The target is the bacterial general stress protein CsbD.

Target sequence: MDWNSAQANWQQFRCEVHANWRRLTCGHLDAIAGRRACLANKIEEAYGVTGDVAEQQIKSFEARNQHPRPVSFR

Starting minibinder: SLAEEEAERIYGELFRRSMKRAFKLIDEYLAKGKITEEEKKELILRIEKRKDELYEKKVKPYPEKIREIIDELESEMEKIMLEVIRSIQ

Folding the sequences together gives this model.
Amino acid sequence: MDWNSAQANWQQFRCEVHANWRRLTCGHLDAIAGRRACLANKIEEAYGVTGDVAEQQIKSFEARNQHPRPVSFR
Amino acid sequence: SLAEEEAERIYGELFRRSMKRAFKLIDEYLAKGKITEEEKKELILRIEKRKDELYEKKVKPYPEKIREIIDELESEMEKIMLEVIRSIQ
């Protein structure tokens, strides 16, 4: 997962972030602008979680975005 | 609640799949000169907004029922993508 690339291509990449954290608003996504630390702050705000929990969620997100998985809920 | 968390997770995966399909189609239109970069930006934002509205309407009131309506949600997401993209043609 390369956050410099995320910053450069934020309009496209933000959809992955939006999909993973449904409570983030468009305003949050605009403020994040591909910056990992800002994402962590907005997760803390929107979900009421600690920085350690936000960090764990971001690490899981980074791992998933190296190896895309198909959706299966049935 | 657990039902809300599961609904957010499931809808997020449906949203991700649908947005990847939307980007692929929109990039094809961009490459063919049918739309501009600015139009691409607007189409993506409109699709995102419509899918957020779908979540608020169909999922958020009864998150425990999301597994029962997955096919409906997928159908609605496809309809949204086609309607928004078609609006430029």

All structures here are computed, not measured, and each verdict on binding rests on a predicted interface score.

## Step 1: K41Y

What does K41Y, in the binder's second helix, do to the starting design?

It is predicted to strengthen binding greatly, and the variant becomes the parent, the design on which further substitutions are made. K41 only grazes target Q11, whereas Y41 rests against it and hydrogen bonds to target Q12. Tyrosine probably suits these glutamines because it offers both a flat ring and a hydroxyl. The binder also shifts, and its R16 loses a salt bridge to target E16.

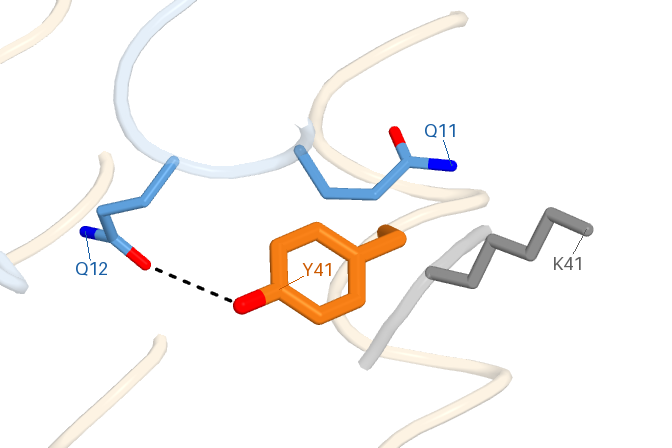
K41Y beside target Q11 and Q12, with the old side chain in gray, the new one in orange and target residues in blue. In every panel, a dashed line is a polar contact in that particular model; some don't hold up in repeat predictions, and the text doesn't count them.

## Step 2: R16L and M81R

How does the binder fare with R16L in helix 1 and M81R in helix 3?

The pair is far inferior by the score, so the parent stays. Binder R16 lies against target E16 and A19, while M81 has no lasting target contact. The variant cannot be placed reliably on the target. A charge at 81 might disturb the binder's own packing, but this step cannot separate the two substitutions.

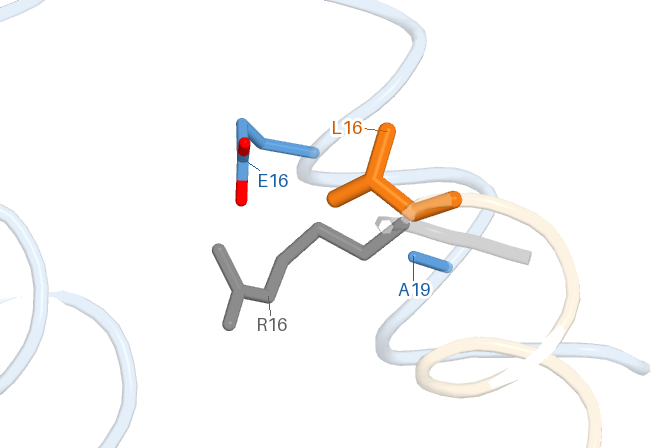
R16L near target E16 and A19, with the variant laid onto the parent's pose.

## Step 3: E4R and D27N

What comes of making E4R and D27N, at opposite ends of helix 1?

They are predicted to be harmless but bring no real gain, and are not kept. Unlike E4, binder R4 reaches target R23, although this puts two positive charges close together. N27 gives up the contact that D27 has with target S72. Elsewhere, binder F15 gains target C15 and binder E48 trades C15 for target H18, while binder L45 leaves target C26. These gains and losses may cancel.

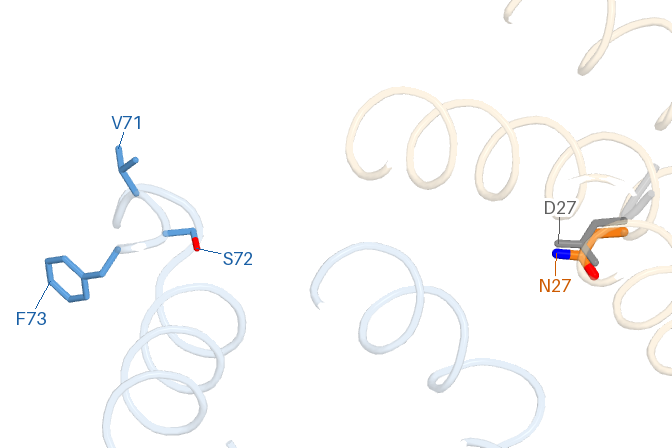
D27N with target V71, S72 and F73.

## Step 4: I44Y

What happens when helix 2 carries I44Y?

The modelled interaction gets much weaker, and I44 is retained. The isoleucine only brushes target C15, and with tyrosine there is no dependable bound arrangement. A light contact need not mean spare room: the larger ring may crowd the interface or the binder's own helices.

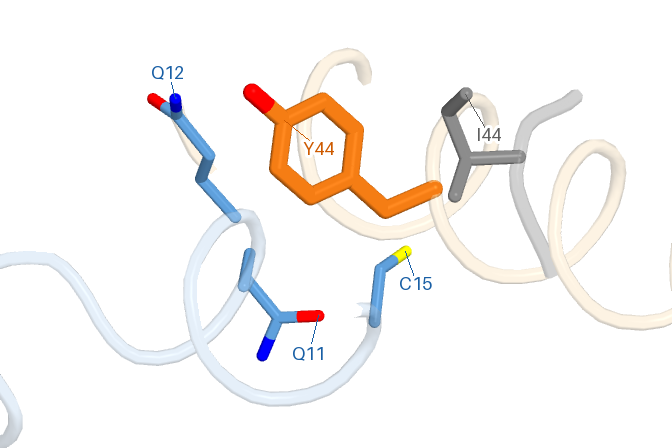
I44Y with target Q11, Q12 and C15.

## Step 5: D27N and K51L

How does D27N do when paired with K51L in helix 2?

This combination is predicted to be helpful and becomes the parent. Binder position 27 again lets go of target S72, and position 51 has no steady partner on the target as either lysine or leucine. The pose shifts: binder F15 gains target C15, and binder E48 meets target H18 with a hydrogen bond. Binder F23 and E48 lose target C15, and binder L45 loses target C26. Much of this also occurs in step 3, so the contacts alone do not explain the gain. Leucine might stabilize the helix, but it is not tested alone.

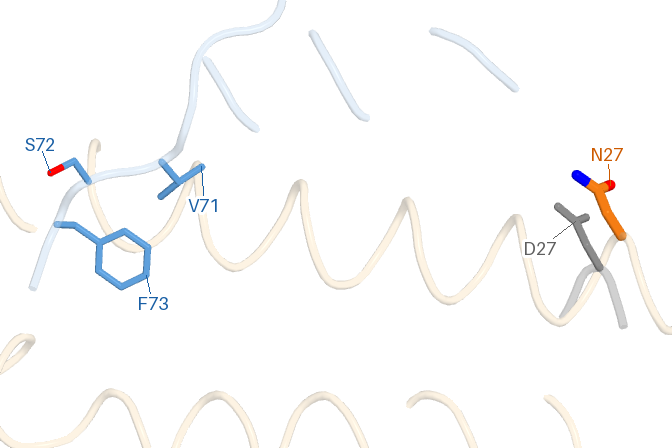
D27N near target V71, S72 and F73.

## Step 6: F15D and E48D

What is the effect of introducing two aspartates, F15D and E48D?

They are predicted to weaken binding sharply and are dropped. In the parent, F15 on helix 1 nestles among target C15, H18, A19 and R22. E48 on helix 2 forms a salt bridge with target R14 and a hydrogen bond with target H18. The variant has no trustworthy pose. Aspartate replaces a broad nonpolar ring with a small charge at 15 and shortens the reach at 48, and either could be costly.

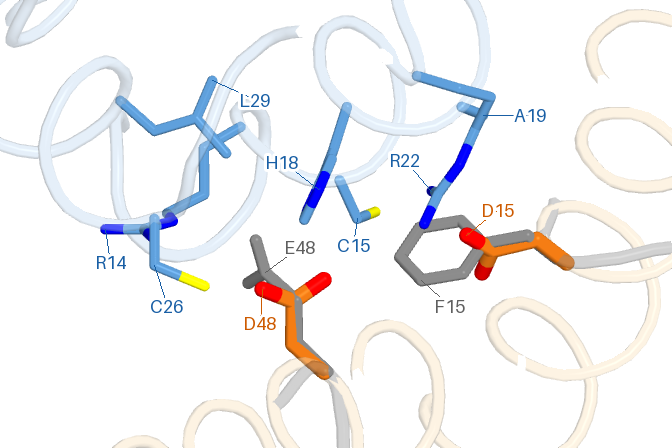
F15D and E48D laid onto the parent's pose, with target residues including R14, C15, H18, A19 and R22.

## Step 7: G12Y and D52R

Where do G12Y in helix 1 and D52R in helix 2 leave the design?

It ends up far inferior by the score, and the parent stands. Binder G12 sits just within reach of target A19 and R22. Binder D52 hydrogen bonds to target H18 and pairs with the charge of R22. The variant's placement is uncertain, but arginine would plausibly repel R22, and tyrosine may not fit where glycine does.

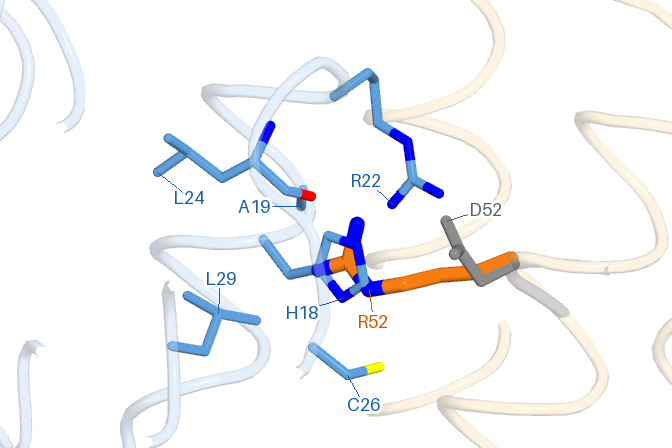
D52R laid onto the parent's pose, near target residues including H18, A19 and R22.

## Step 8: E8Q and I70Q

What follows from placing glutamines in helices 1 and 3, through E8Q and I70Q?

The pair is predicted to be very harmful and is not carried forward. Binder E8 lies along target R22 and R23, forming a salt bridge with the latter, and binder I70 touches target F73. No reliable complex emerges for the variant. Glutamine removes the charge at one site and the nonpolar character at the other, and either loss could matter.

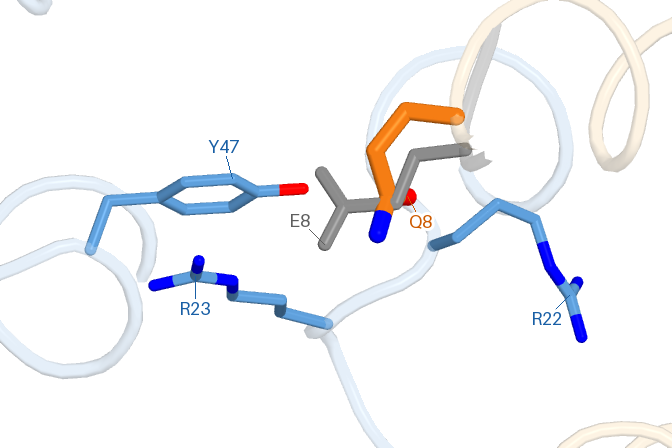
E8Q with target R22, R23 and Y47.

## Step 9: R67K

Does exchanging one positive residue for another in helix 3, R67K, make a difference?

The modelled interaction stays about the same, and the parent keeps R67. The arginine hydrogen bonds to the backbone of target F73, while lysine makes no persistent contact. That bond therefore seems dispensable, at least when the positive charge remains.

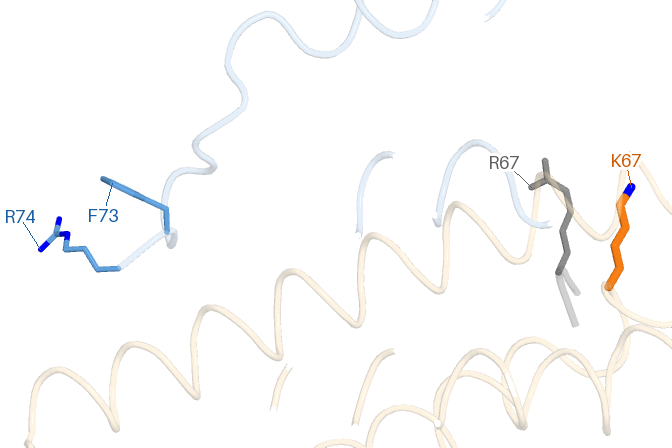
R67K with target F73 and R74.

## Step 10: K60E

What does the charge reversal K60E do in helix 2?

It is predicted to weaken binding greatly, so K60 stays. Neither side chain has a steady contact with the target. Elsewhere, binder E8 loses its packing against target R23 and binder D52 its packing against target H18, while binder F23 gains target C15. These small changes do not readily explain so large a drop, which might involve the binder's internal charge balance.

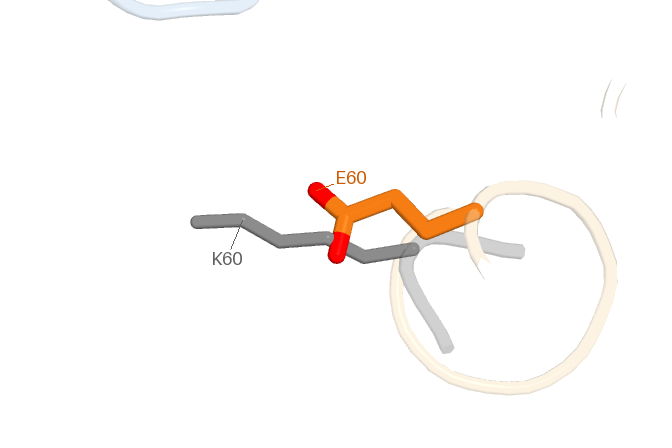
K60E, with no target residue close enough to be drawn.

## Step 11: R67M and I70E

How do R67M and I70E, neighbors on helix 3, affect the design?

The modelled interaction becomes far weaker, and both are discarded. The binder loses its hydrogen bond from R67 to the backbone of target F73, along with the packing of I70 on that residue. Since step 9 gives up the same bond harmlessly, likelier causes are the lost nonpolar contact or the move toward negative charge.

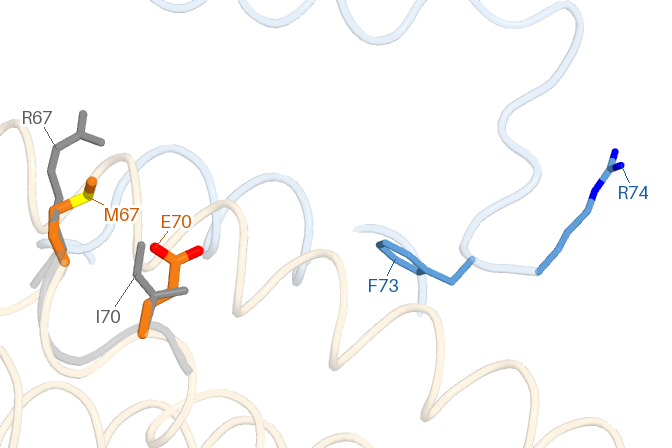
R67M and I70E with target F73 and R74.

## Step 12: E48Y and I70V

What about E48Y in helix 2 together with I70V in helix 3?

By the score this variant is much inferior, leaving the parent in place. It has no convincing pose from which to read new contacts. Tyrosine cannot reproduce the salt bridge from binder E48 to target R14 and may sit poorly against target H18. Valine also trims the side chain that meets target F73, so the blame cannot be assigned to one site.

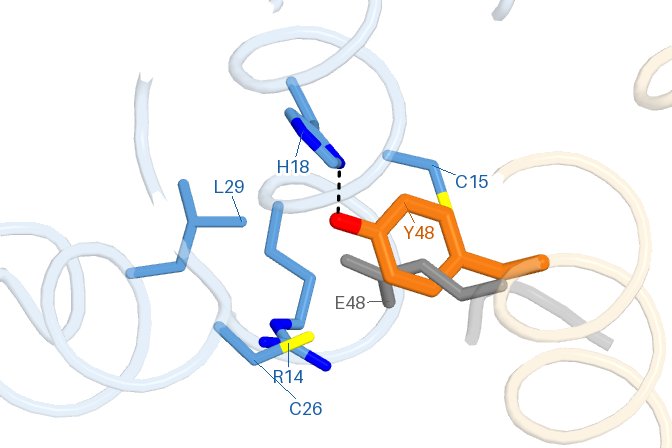
E48Y with target R14, C15, H18, C26 and L29.

## Step 13: G12W and E48S

What results from enlarging one side chain and shrinking another, with G12W and E48S?

Together they are predicted to be severely harmful, and neither is kept. The variant finds no well-defined position on the target. Tryptophan may collide with target A19 and R22, which glycine only skims, and serine lacks the charge and length that let binder E48 engage target R14 and H18. Every replacement of E48 has fared badly, though always alongside a second substitution.

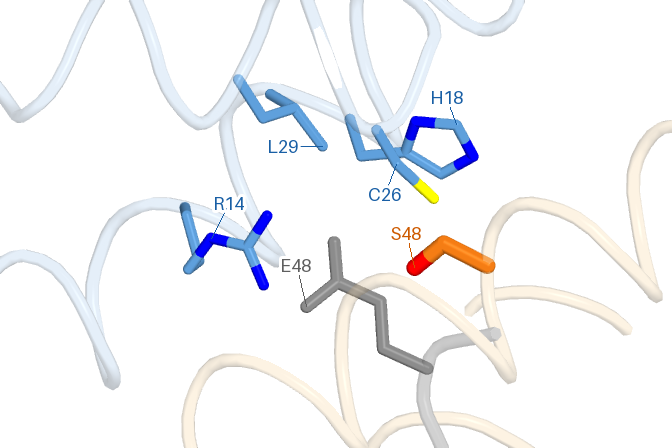
E48S with target R14, H18, C26 and L29.

## Step 14: E8H and R67M

How does the design respond to E8H combined with R67M?

Predicted binding weakens a great deal, and the parent is unchanged. Binder H8 still touches target R22 but loses the glutamate's salt bridge and packing with target R23. Binder M67 makes no bond to target F73. Binder F23 gains target C15, while binder D52 loses packing on target H18. The missing salt bridge is a plausible cause, although R67M also features in the poor result of step 11.

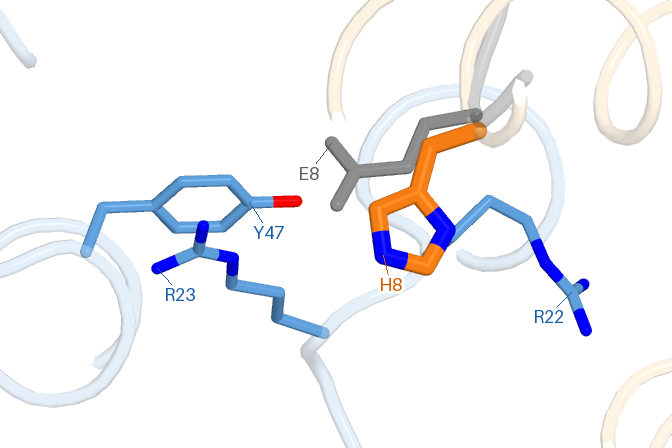
E8H with target R22, R23 and Y47.

## Step 15: E4R and R21E

What do two opposite charge reversals in helix 1, E4R and R21E, produce?

The variant is superior by the score and becomes the parent. Binder R4 rests against target R23 despite their like charges, a contact E4 lacks. Position 21 has no steady target contact before or after. Arginines can stack their flat ends, and E21 may offset the added positive charge. However, E4R brings no net gain with D27N in step 3, so neither substitution can claim the credit alone.

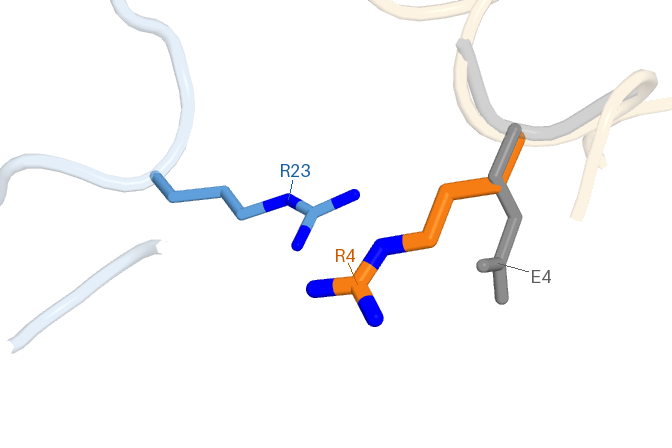
E4R with target R23.

## Step 16: R16L

What does R16L do by itself in helix 1?

It is predicted to strengthen binding and is carried forward. In this parent, binder R16 touches target E16 and A19 and again has a salt bridge to E16. Leucine keeps both packing contacts and adds target C15. Binder K20 takes over the salt bridge, and binder L45 meets target R14. The design thus seems to gain nonpolar contact without leaving the target's charge unpaired. This points to M81R as the trouble in step 2, though the parent there is different.

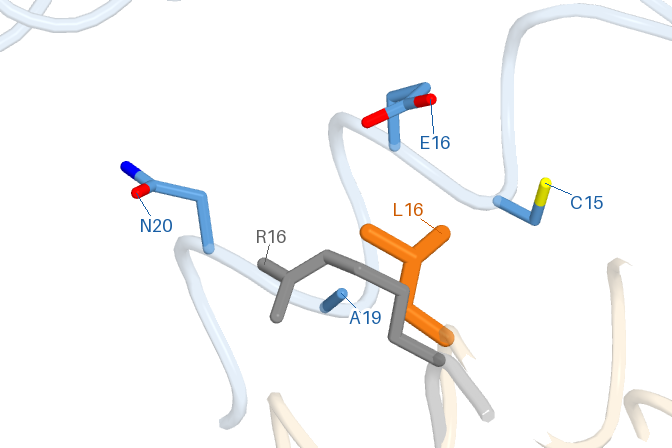
R16L with target C15, E16, A19 and N20.

## Step 17: K49I

What changes with K49I in helix 2?

The substitution is predicted to be harmless, with no clear benefit, so K49 remains. Lysine and isoleucine both make only glancing contact with target C26. Binder E48 picks up C26 while binder L45 loses target R14, apparently an even trade.

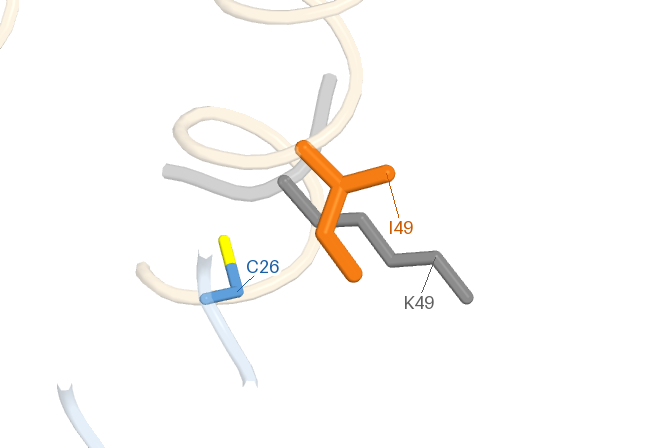
K49I with target C26.

## Step 18: L16K

How does returning a positive charge to helix 1, through L16K, turn out?

The modelled interaction gets weaker, and L16 stays. Binder K16 forms a salt bridge with target E16 but gives up leucine's contacts with target C15 and A19. Binder K20 loses its own bridge to E16, and binder L45 loses target R14. As with arginine, a charge here seems to take a job that K20 can do while covering less nonpolar surface.

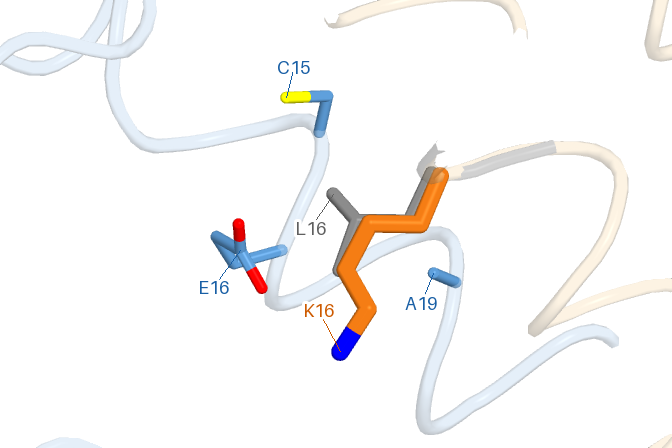
L16K with target C15, E16 and A19.

## The resulting design

The best design is the one from step 16, which carries E4R, R16L, R21E, D27N, K41Y and K51L. It is far superior to the start by the score, and its interface is predicted with confidence.

Final sequence: SLAREEAERIYGELFLRSMKEAFKLINEYLAKGKITEEEKYELILRIEKRLDELYEKKVKPYPEKIREIIDELESEMEKIMLEVIRSIQ

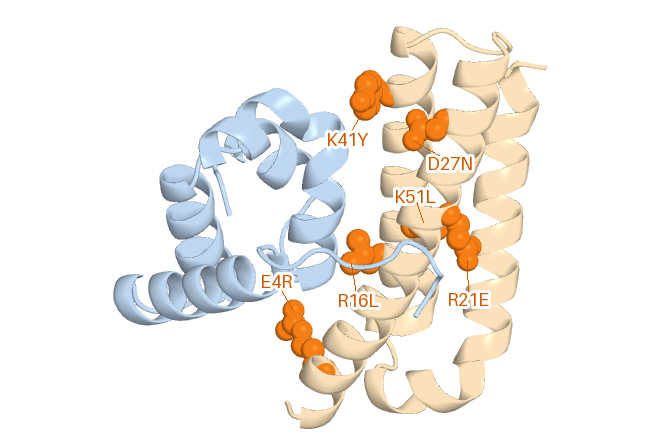
The whole final complex, with the target in pale blue, the binder in pale orange and side chains that differ from the start as orange spheres.

## What does CsbD want from a binder?

The predictions favor a nonpolar center on binder helix 1, where F15, L16 and M19 together cover target C15, H18 and A19, flanked by binder Y11 on target R22 and binder F23 on target Q12. The clearest single gains come from leucine at 16 and from tyrosine at 41, against target Q11 and Q12.

Around that center, they favor complementary charges: binder E8 for target R23, binder E48 for target R14, binder D52 for target R22 and binder K20 for target E16. E48 and D52 also hydrogen bond to target H18.

They disfavor tyrosine at binder position 44 and glutamate at 60, even though the latter lies off the interface. On the weaker evidence of paired substitutions, they also argue against bulky rings at binder position 12, arginine at 81, and replacing F15, I70 or the three interface acids.